The surface that the binder covered was built almost entirely from helices of the target, an HTH tetR-type domain-containing protein from Actinomycetaceae (the sequence may represent a single domain). Aromatic and aliphatic side chains formed a broad hydrophobic patch there, with polar and charged residues around it. All structures and binding outcomes described here are computational predictions, and none came from an assay.

Target sequence: MRDIIRRIAEEEFIANGYDGITTRHIAARANCDPAMVNYYFDSKQRFRSYVHSSIIPDITDFIHQHVCGTDAPPLSPATRTAIAREIECVMSTLYGVATMRYIVQLEPLASMSEQALIDEFAPIAQRRLDTVVELVRSPRSR

Starting binder sequence: MKKEKKKKLEKELKEMANKQREKWKERFGKRGERNGDIDLIIEIFDVILKILKKALFKAFVENIEEEEEEEEEEEEEE

This is the structural model for those sequences.
């Protein structure tokens, strides 16, 4: 069952990307109970909840303090929303990459050394974080 | 000067990553009754944190250097 789910998830990722994968679609192709597929992929919802409750605020505050100093005025709600969007995008991308490596075992990702993986994807993640630094430097008025 | 700033930044990023790793373990480790699925989730999160840490370091180094260059240019024009 897990090997069948893994194979179908791999095909769906290639065809539709990580965000196009749904438990219902995978269950239909695997001819199995959607509840079993939901259990396997339940971690995606937990990951997103964690991103919103911890990663976004902590990274936002870290960048704000380092760019503007600890005495800087609070960021506006519009700036925080724009930053949250950028961080959510990068975290979703990294989750997809890691899921393809560890769960789907898609080559060459699965066989890359951990350091090679980090070196390959850190510059990609950096592009979103550069935007966050820019937002902190030039905050939105609202 | 830049070497000292980078060294301090690396230390602070390592500390933040460790705090996030502990928060992740606390939030998800309490459901870890099944061996294979929990180990896989932990590995996924750990590699994400390592990628994120390196990306943050690079963003700071490059953007801080750009900011310092812009400030120097403005001072020269004055």
């Amino acid at each position: 069952m897990r090997d069948i789910i893994r194979r179908i998830a791999e095909e769906e990722f290639i065809a539709n990307g990580y965000d196009g994968i749904t438990t219902r679609h995978i269950a239909a192709r695997a001819n199995c109970d959607p509840a079993m597929v939901n259990y396997y992929f339940d971690s995606k919802q937990r990951f997103r909840s964690y991103v919103h409750s911890s990663i976004i605020p902590d990274i936002t505050d870290f960048i704000h303090q380092h760019v503007c100093g600890t005495d800087a005025p609070p960021l506006s709600p519009a700036t925080r929303t724009a930053i949250a969007r950028e961080i959510e995008c990068v975290m979703s991308t990294l989750y997809g990459v890691a899921t393809m490596r560890y769960i789907v075992q898609l080559e060459p990702l699965a066989s890359m050394s951990e350091q090679a993986l980090i070196d390959e994807f850190a510059p990609i993640a950096q592009r979103r974080l550069d935007t966050v630094v820019e937002l902190v430097r030039s905050p939105r008025s609202r | 000067m830049k070497k000292e700033k980078k060294k301090k930044l690396e230390k602070e990023l390592k500390e933040m990553a460790n705090k996030q790793r502990e928060k992740w373990k606390e939030r998800f480790g309490k459901r870890g009754e099944r061996n294979g699925d929990i180990d896989l989730i932990i590995e996924i999160f750990d590699v994400i944190l390592k990628i994120l840490k390196k990306a943050l370091f690079k963003a700071f180094v490059e953007n801080i250097e750009e900011e310092e260059e812009e400030e120097e240019e403005e001072e020269e024009e004055e």

This 78-residue minibinder met the target mainly through its first and third helices. In each round, a script made mutations in the best design so far, called the parent, and the variant was compared with it.

In round 1, L52M and F60H produced much looser predicted binding than the parent. Both sat in the binder's third helix, where Leu52 had rested against the target's Ile59, and Phe60 against its Phe62, Ile63 and His66. The variant could not be placed reliably on the target. A more polar histidine may have suited that largely hydrophobic spot poorly, but the effects of the mutations could not be separated.

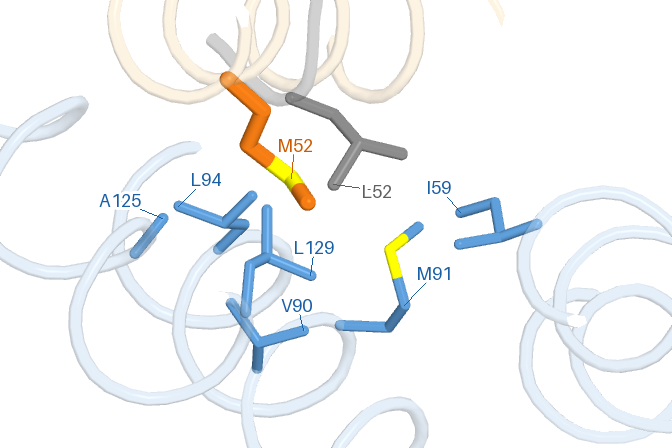
L52M laid onto the parent's pose near the target's Ile59, Met91 and Leu94, with the old side chain gray, the new one orange and target residues blue. Only one of the repeated predictions is pictured each time, with dashes for its possible hydrogen bonds; the discussion ignores those that don't recur across predictions.

In round 2, the R27F variant's predicted affinity was maintained. Arg27, in the binder's first helix, had lain against the target's Tyr50 and hydrogen-bonded to its Ser53. Phenylalanine kept only the Tyr50 contact, suggesting that the hydrogen bond was dispensable or offset by aromatic packing. The parent stayed.

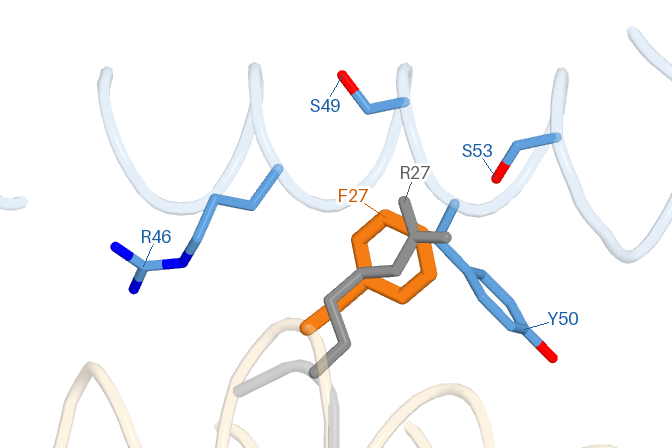
R27F beside the target's Arg46, Ser49, Tyr50 and Ser53.

Round 3 combined E12W and E62D, giving a binder likely looser than the parent. In the binder's first helix, Trp12 lay against the target's Phe62 and His66 but lacked glutamate's hydrogen bond to His66. In its third helix, the shorter Asp62 only grazed the target's Gln126, to which Glu62 had hydrogen-bonded. Either loss could have been responsible.

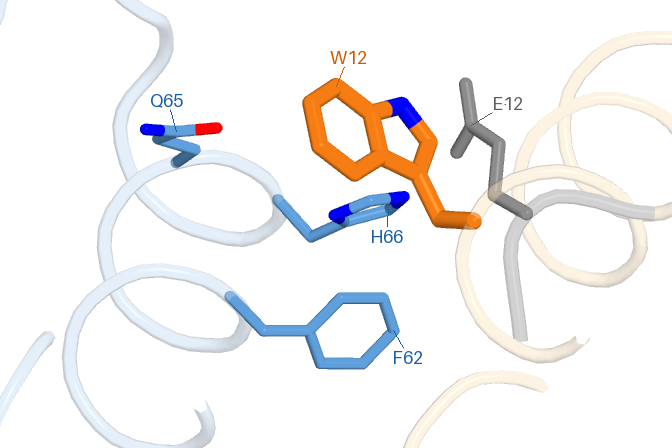
E12W beside the target's Phe62, Gln65 and His66.

For F28S with K50Y, in round 4, predicted affinity was far lower. The binder's Phe28 had leaned on the target's Arg46, while its Lys50, in the third helix, had touched the target's Ile118 and formed a salt bridge with Glu114. No trustworthy bound structure emerged. Serine offered little packing surface and tyrosine no positive charge, so both were plausible causes.

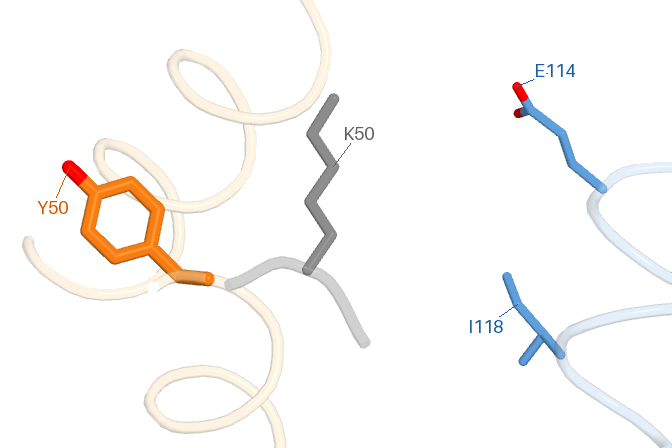
K50Y near the target's Glu114 and Ile118.

In round 5, L9Y alone produced much looser binding in the prediction. Leu9, in the binder's first helix, had only brushed the target's Phe62, and the variant had no dependable binding position. So slight a contact did not explain the loss; the position may have mattered to the binder's own fold.

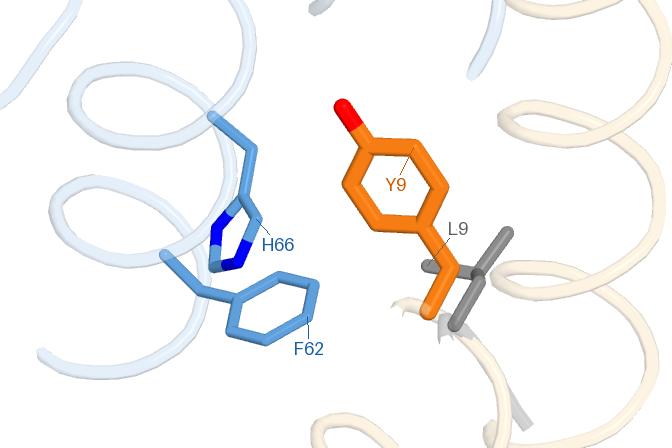
L9Y near the target's Phe62 and His66.

In round 6, with L13D and I44S, computed affinity decreased sharply. The binder's Leu13 had touched the target's Phe62, and its Ile44, in the third helix, had nestled among the target's Tyr95, Ala98, Tyr102 and Ile103. The variant's placement was again uncertain. Both mutations put polar groups against nonpolar surface, where shedding water would probably have been costly.

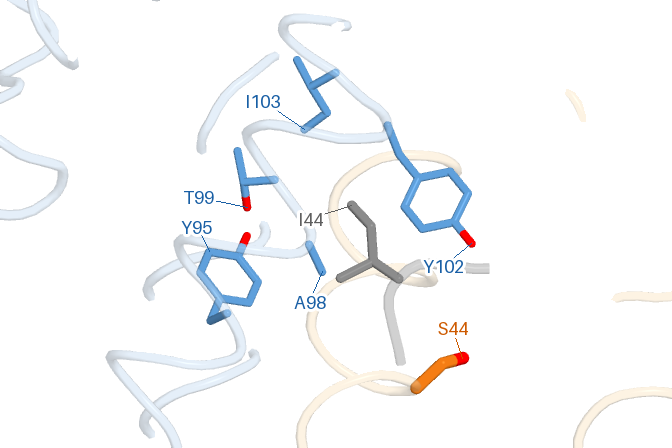
I44S laid onto the parent's pose among the target's Tyr95, Ala98, Thr99, Tyr102 and Ile103.

Round 7 paired L9V with I64V, and the binder was predicted to be looser than the parent. The binder's Val9 skimmed the target's Phe62 and His66, and its Val64, like the isoleucine before it, skimmed Arg137. These marginal contacts gave no clear explanation. Valine's weaker preference for helices might have contributed at either site.

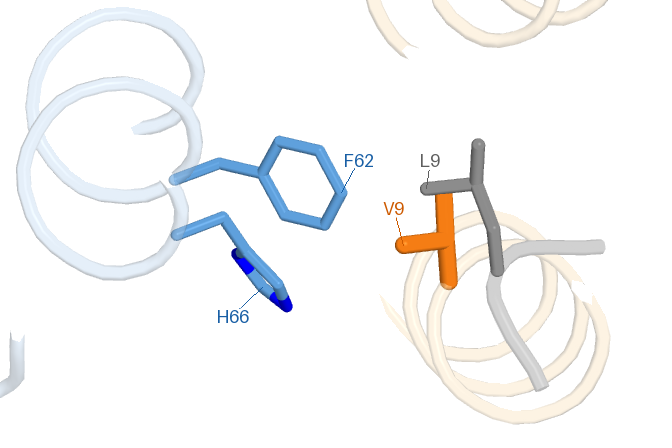
L9V near the target's Phe62 and His66.

For M16F, in round 8, predicted affinity was higher. Met16, in the binder's first helix, had reached only the target's Phe62, whereas phenylalanine also lay against Ile55, Asp58 and Ile59. The broad, rigid ring probably filled this mostly hydrophobic site more completely. Elsewhere, the binder's Trp24 and Phe45 gained contacts with the target's Arg46 and Phe47, respectively, while its Ile48 lost Met91. M16F was carried forward in the new parent.

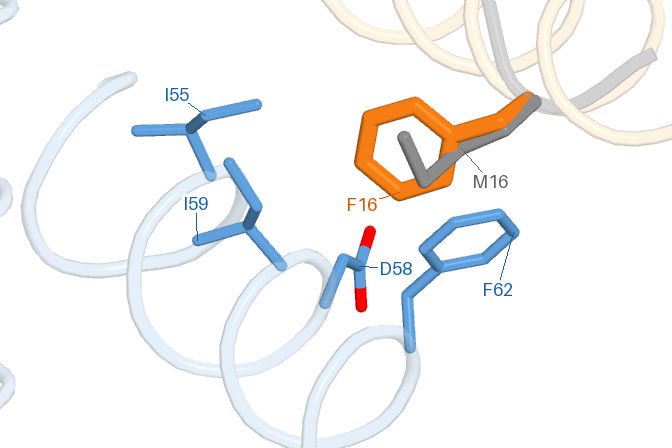
M16F against the target's Ile55, Asp58, Ile59 and Phe62.

In round 9, A55G and K58V produced far looser predicted binding. Ala55, in the binder's third helix, had fitted against the target's Ala122, Ala125 and Gln126, while glycine made only glancing contacts. The binder's Val58 still met Gln126, as lysine had. Losing alanine's methyl group may have left a gap and made the helix more flexible, although A55G was not tried alone.

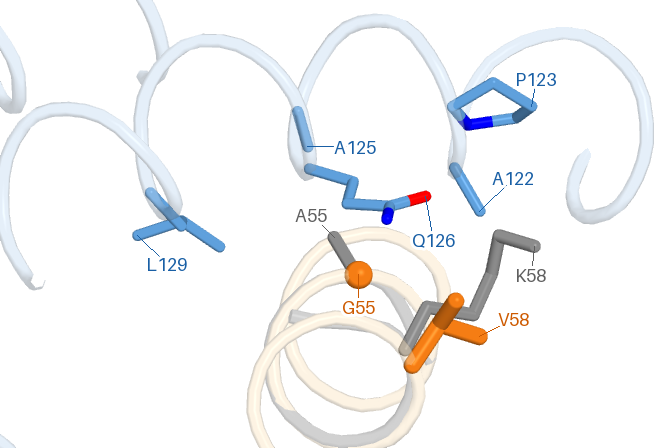
A55G and K58V near the target's Ala122, Pro123, Ala125, Gln126 and Leu129.

In round 10, the I48V variant's modelled affinity was essentially unchanged. Ile48, in the binder's third helix, had touched the target's Phe47, Leu94, Tyr95 and Ala98. Valine retained Leu94 and Tyr95, and the binder's Ile44 picked up Tyr95 as well. A slightly smaller hydrophobic residue apparently sufficed, but the parent was kept.

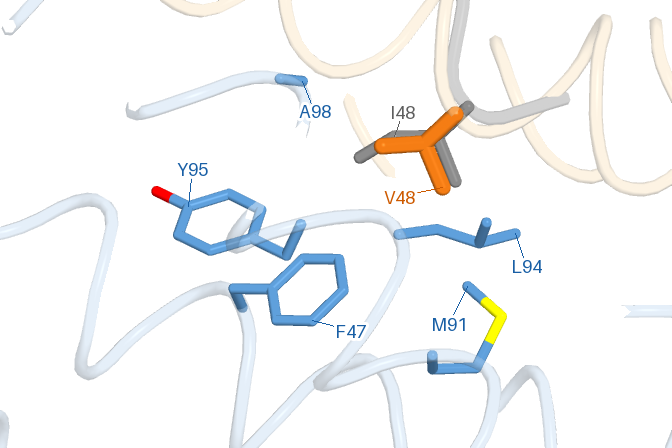
I48V among the target's Phe47, Met91, Leu94, Tyr95 and Ala98.

Round 11 introduced R31A, giving a binder likely on par with the parent. Arg31, in the binder's second helix, had touched the target's Tyr39 but also sat near its positively charged Arg46. Alanine made no lasting contact. Relief from repulsion may have balanced the lost packing, or the position may have contributed little. The parent kept its arginine.

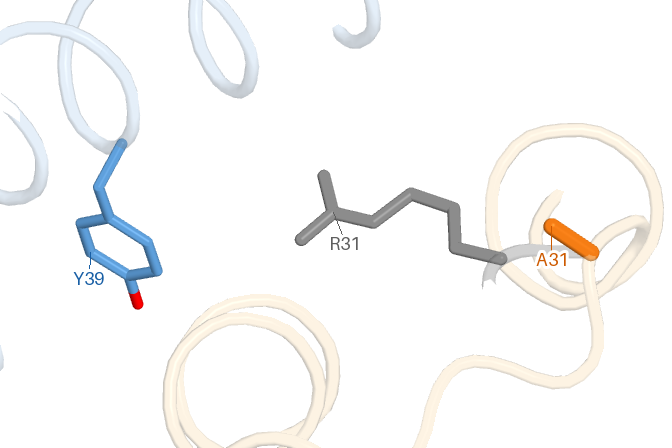
R31A near the target's Tyr39.

For F60L, in round 12, predicted affinity was similar to the parent's, and the mutation was not kept. The binder's Phe60 had by then spanned the target's Phe62, Ile63, His66 and Val67, whereas leucine reached only Phe62 and His66. An aromatic ring therefore seemed unnecessary. Given round 1, hydrophobic character might have mattered more, though L52M clouded that comparison.

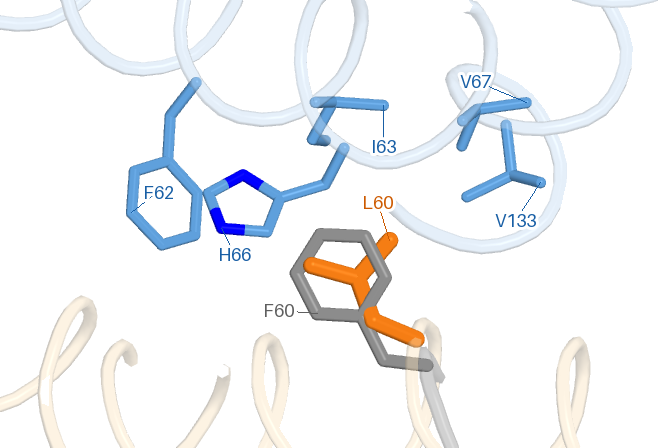
F60L near the target's Phe62, Ile63, His66, Val67 and Val133.

In round 13, E12D with R27F produced roughly equivalent predicted binding, leaving the parent in place. The binder's Asp12 preserved the contact with the target's Phe62 and the hydrogen bond to His66. Its Phe27 again lacked the bond to the target's Ser53, but lay against Ser49 and Tyr50 and kept a backbone hydrogen bond to Arg46. As in round 2, packing seemed to be enough there.

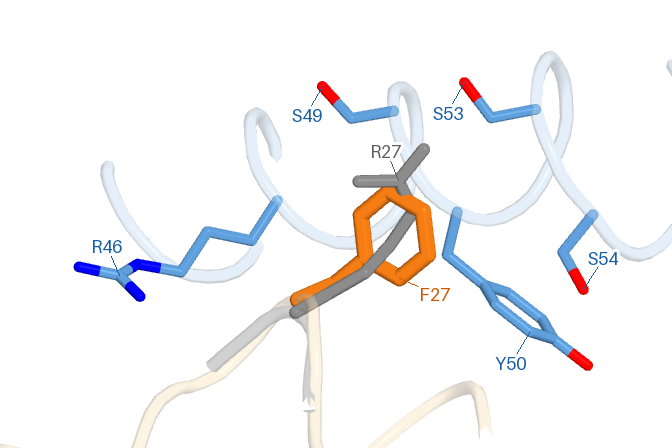
R27F beside the target's Arg46, Ser49, Tyr50, Ser53 and Ser54.

In round 14, with E12D alone, predicted affinity held steady and the parent remained. Like glutamate, the binder's Asp12 touched the target's Phe62 and hydrogen-bonded to His66. Either carboxylate could apparently reach the histidine, supplying a bond that tryptophan had not made in round 3.

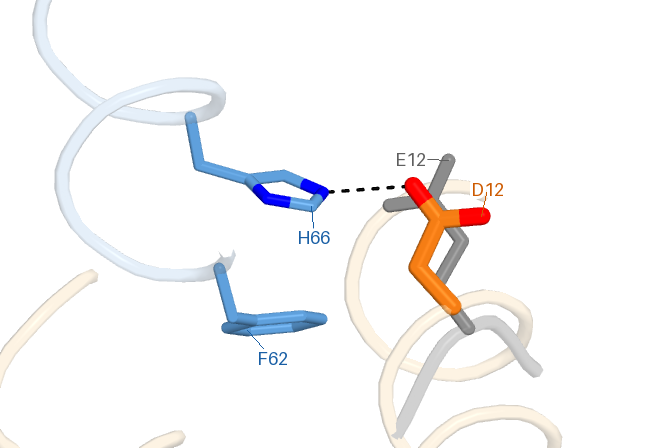
E12D beside the target's Phe62 and His66.

Round 15 brought together K54R and E62P, and the binder was expected to be looser than the parent. The binder's Arg54 reproduced lysine's contacts with the target's Ile118 and Ala122 and its salt bridge to Asp119. Its Pro62, however, lost the hydrogen bond to the target's Gln126, and the salt bridge from its Glu67 to the target's Arg137 vanished too. Proline, which disrupts helices, was the likelier cause, though it was not isolated.

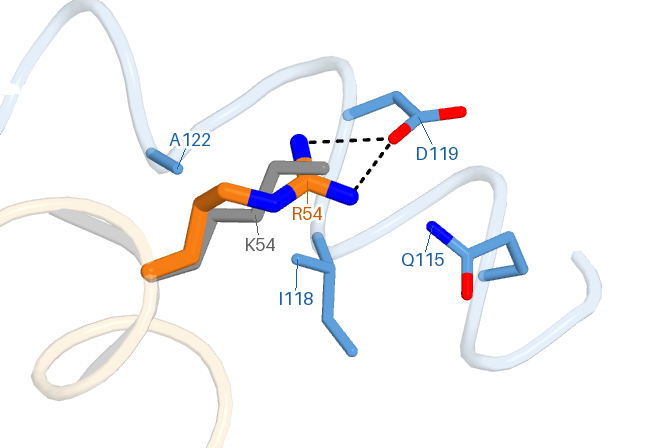
K54R beside the target's Gln115, Ile118, Asp119 and Ala122.

For F28L with I44M, in round 16, predicted affinity was higher. The binder's Leu28 only grazed the target's Arg46, against which phenylalanine had rested. Its Met44 kept isoleucine's contacts with the target's Ala98, Tyr102 and Ile103 and added Tyr95, which Ile44 had reached in some earlier models but not in the parent. The binder's Lys54 lost its salt bridge to the target's Asp119. Flexible methionine may have fitted the aromatic-lined site better, but neither mutation could be credited alone. Both were carried forward.

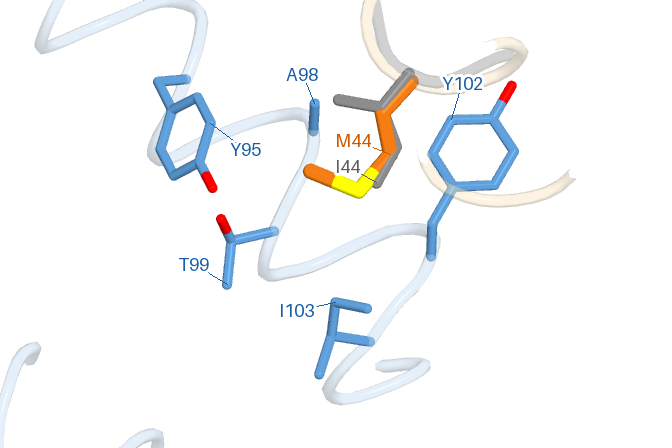
I44M among the target's Tyr95, Ala98, Thr99, Tyr102 and Ile103.

That variant, carrying M16F, F28L and I44M, was the best design overall. Its interface was modelled with confidence, and it was predicted to bind far better than the starting binder.

Final binder sequence: MKKEKKKKLEKELKEFANKQREKWKERLGKRGERNGDIDLIIEMFDVILKILKKALFKAFVENIEEEEEEEEEEEEEE

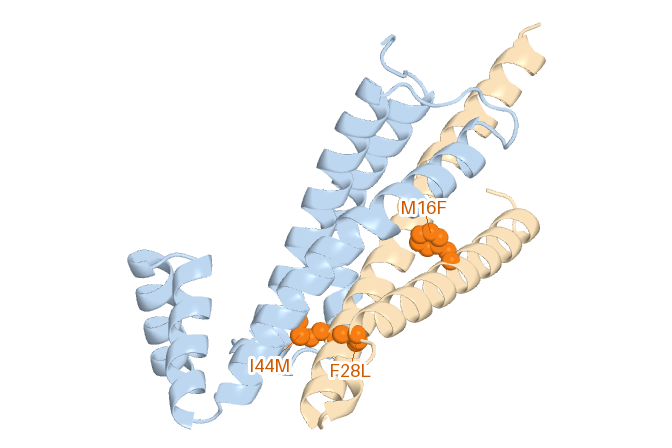
The whole final complex, with the target pale blue, the binder pale orange and the side chains that differ from the start shown as orange spheres.

The predictions favored, above all, well-fitted hydrophobic packing. The clearest gain came from phenylalanine at binder position 16, against the target's Ile55, Ile59 and Phe62. Along the third helix, the favored binder had methionine at 44, isoleucine or valine at 48, isoleucine at 51, leucine at 52 and 56, alanine at 55, and phenylalanine or leucine at 60, although 51 and 56 were never varied. These residues covered the target's Tyr95, Tyr102, Leu94, Phe121, Ala122, Ile59 and their neighbors. The binder's first helix added Leu13 against the target's Phe62 and Trp24 against its Tyr50.

Around this core, the favored design had an acid at binder position 12 for the target's His66, lysine at 50 for Glu114, glutamate at 62 for Gln126, and an untested Gln20 bonded to the target's Tyr50, Ser54 and Asp58. Binder positions 27 and 31 were forgiving. The predictions argued against tyrosine at binder position 9 and, less firmly because the mutations came in pairs, against polar residues at 13, 28, 44 or 60, tryptophan at 12, loss of the charge at 50, glycine at 55, and aspartate or proline at 62.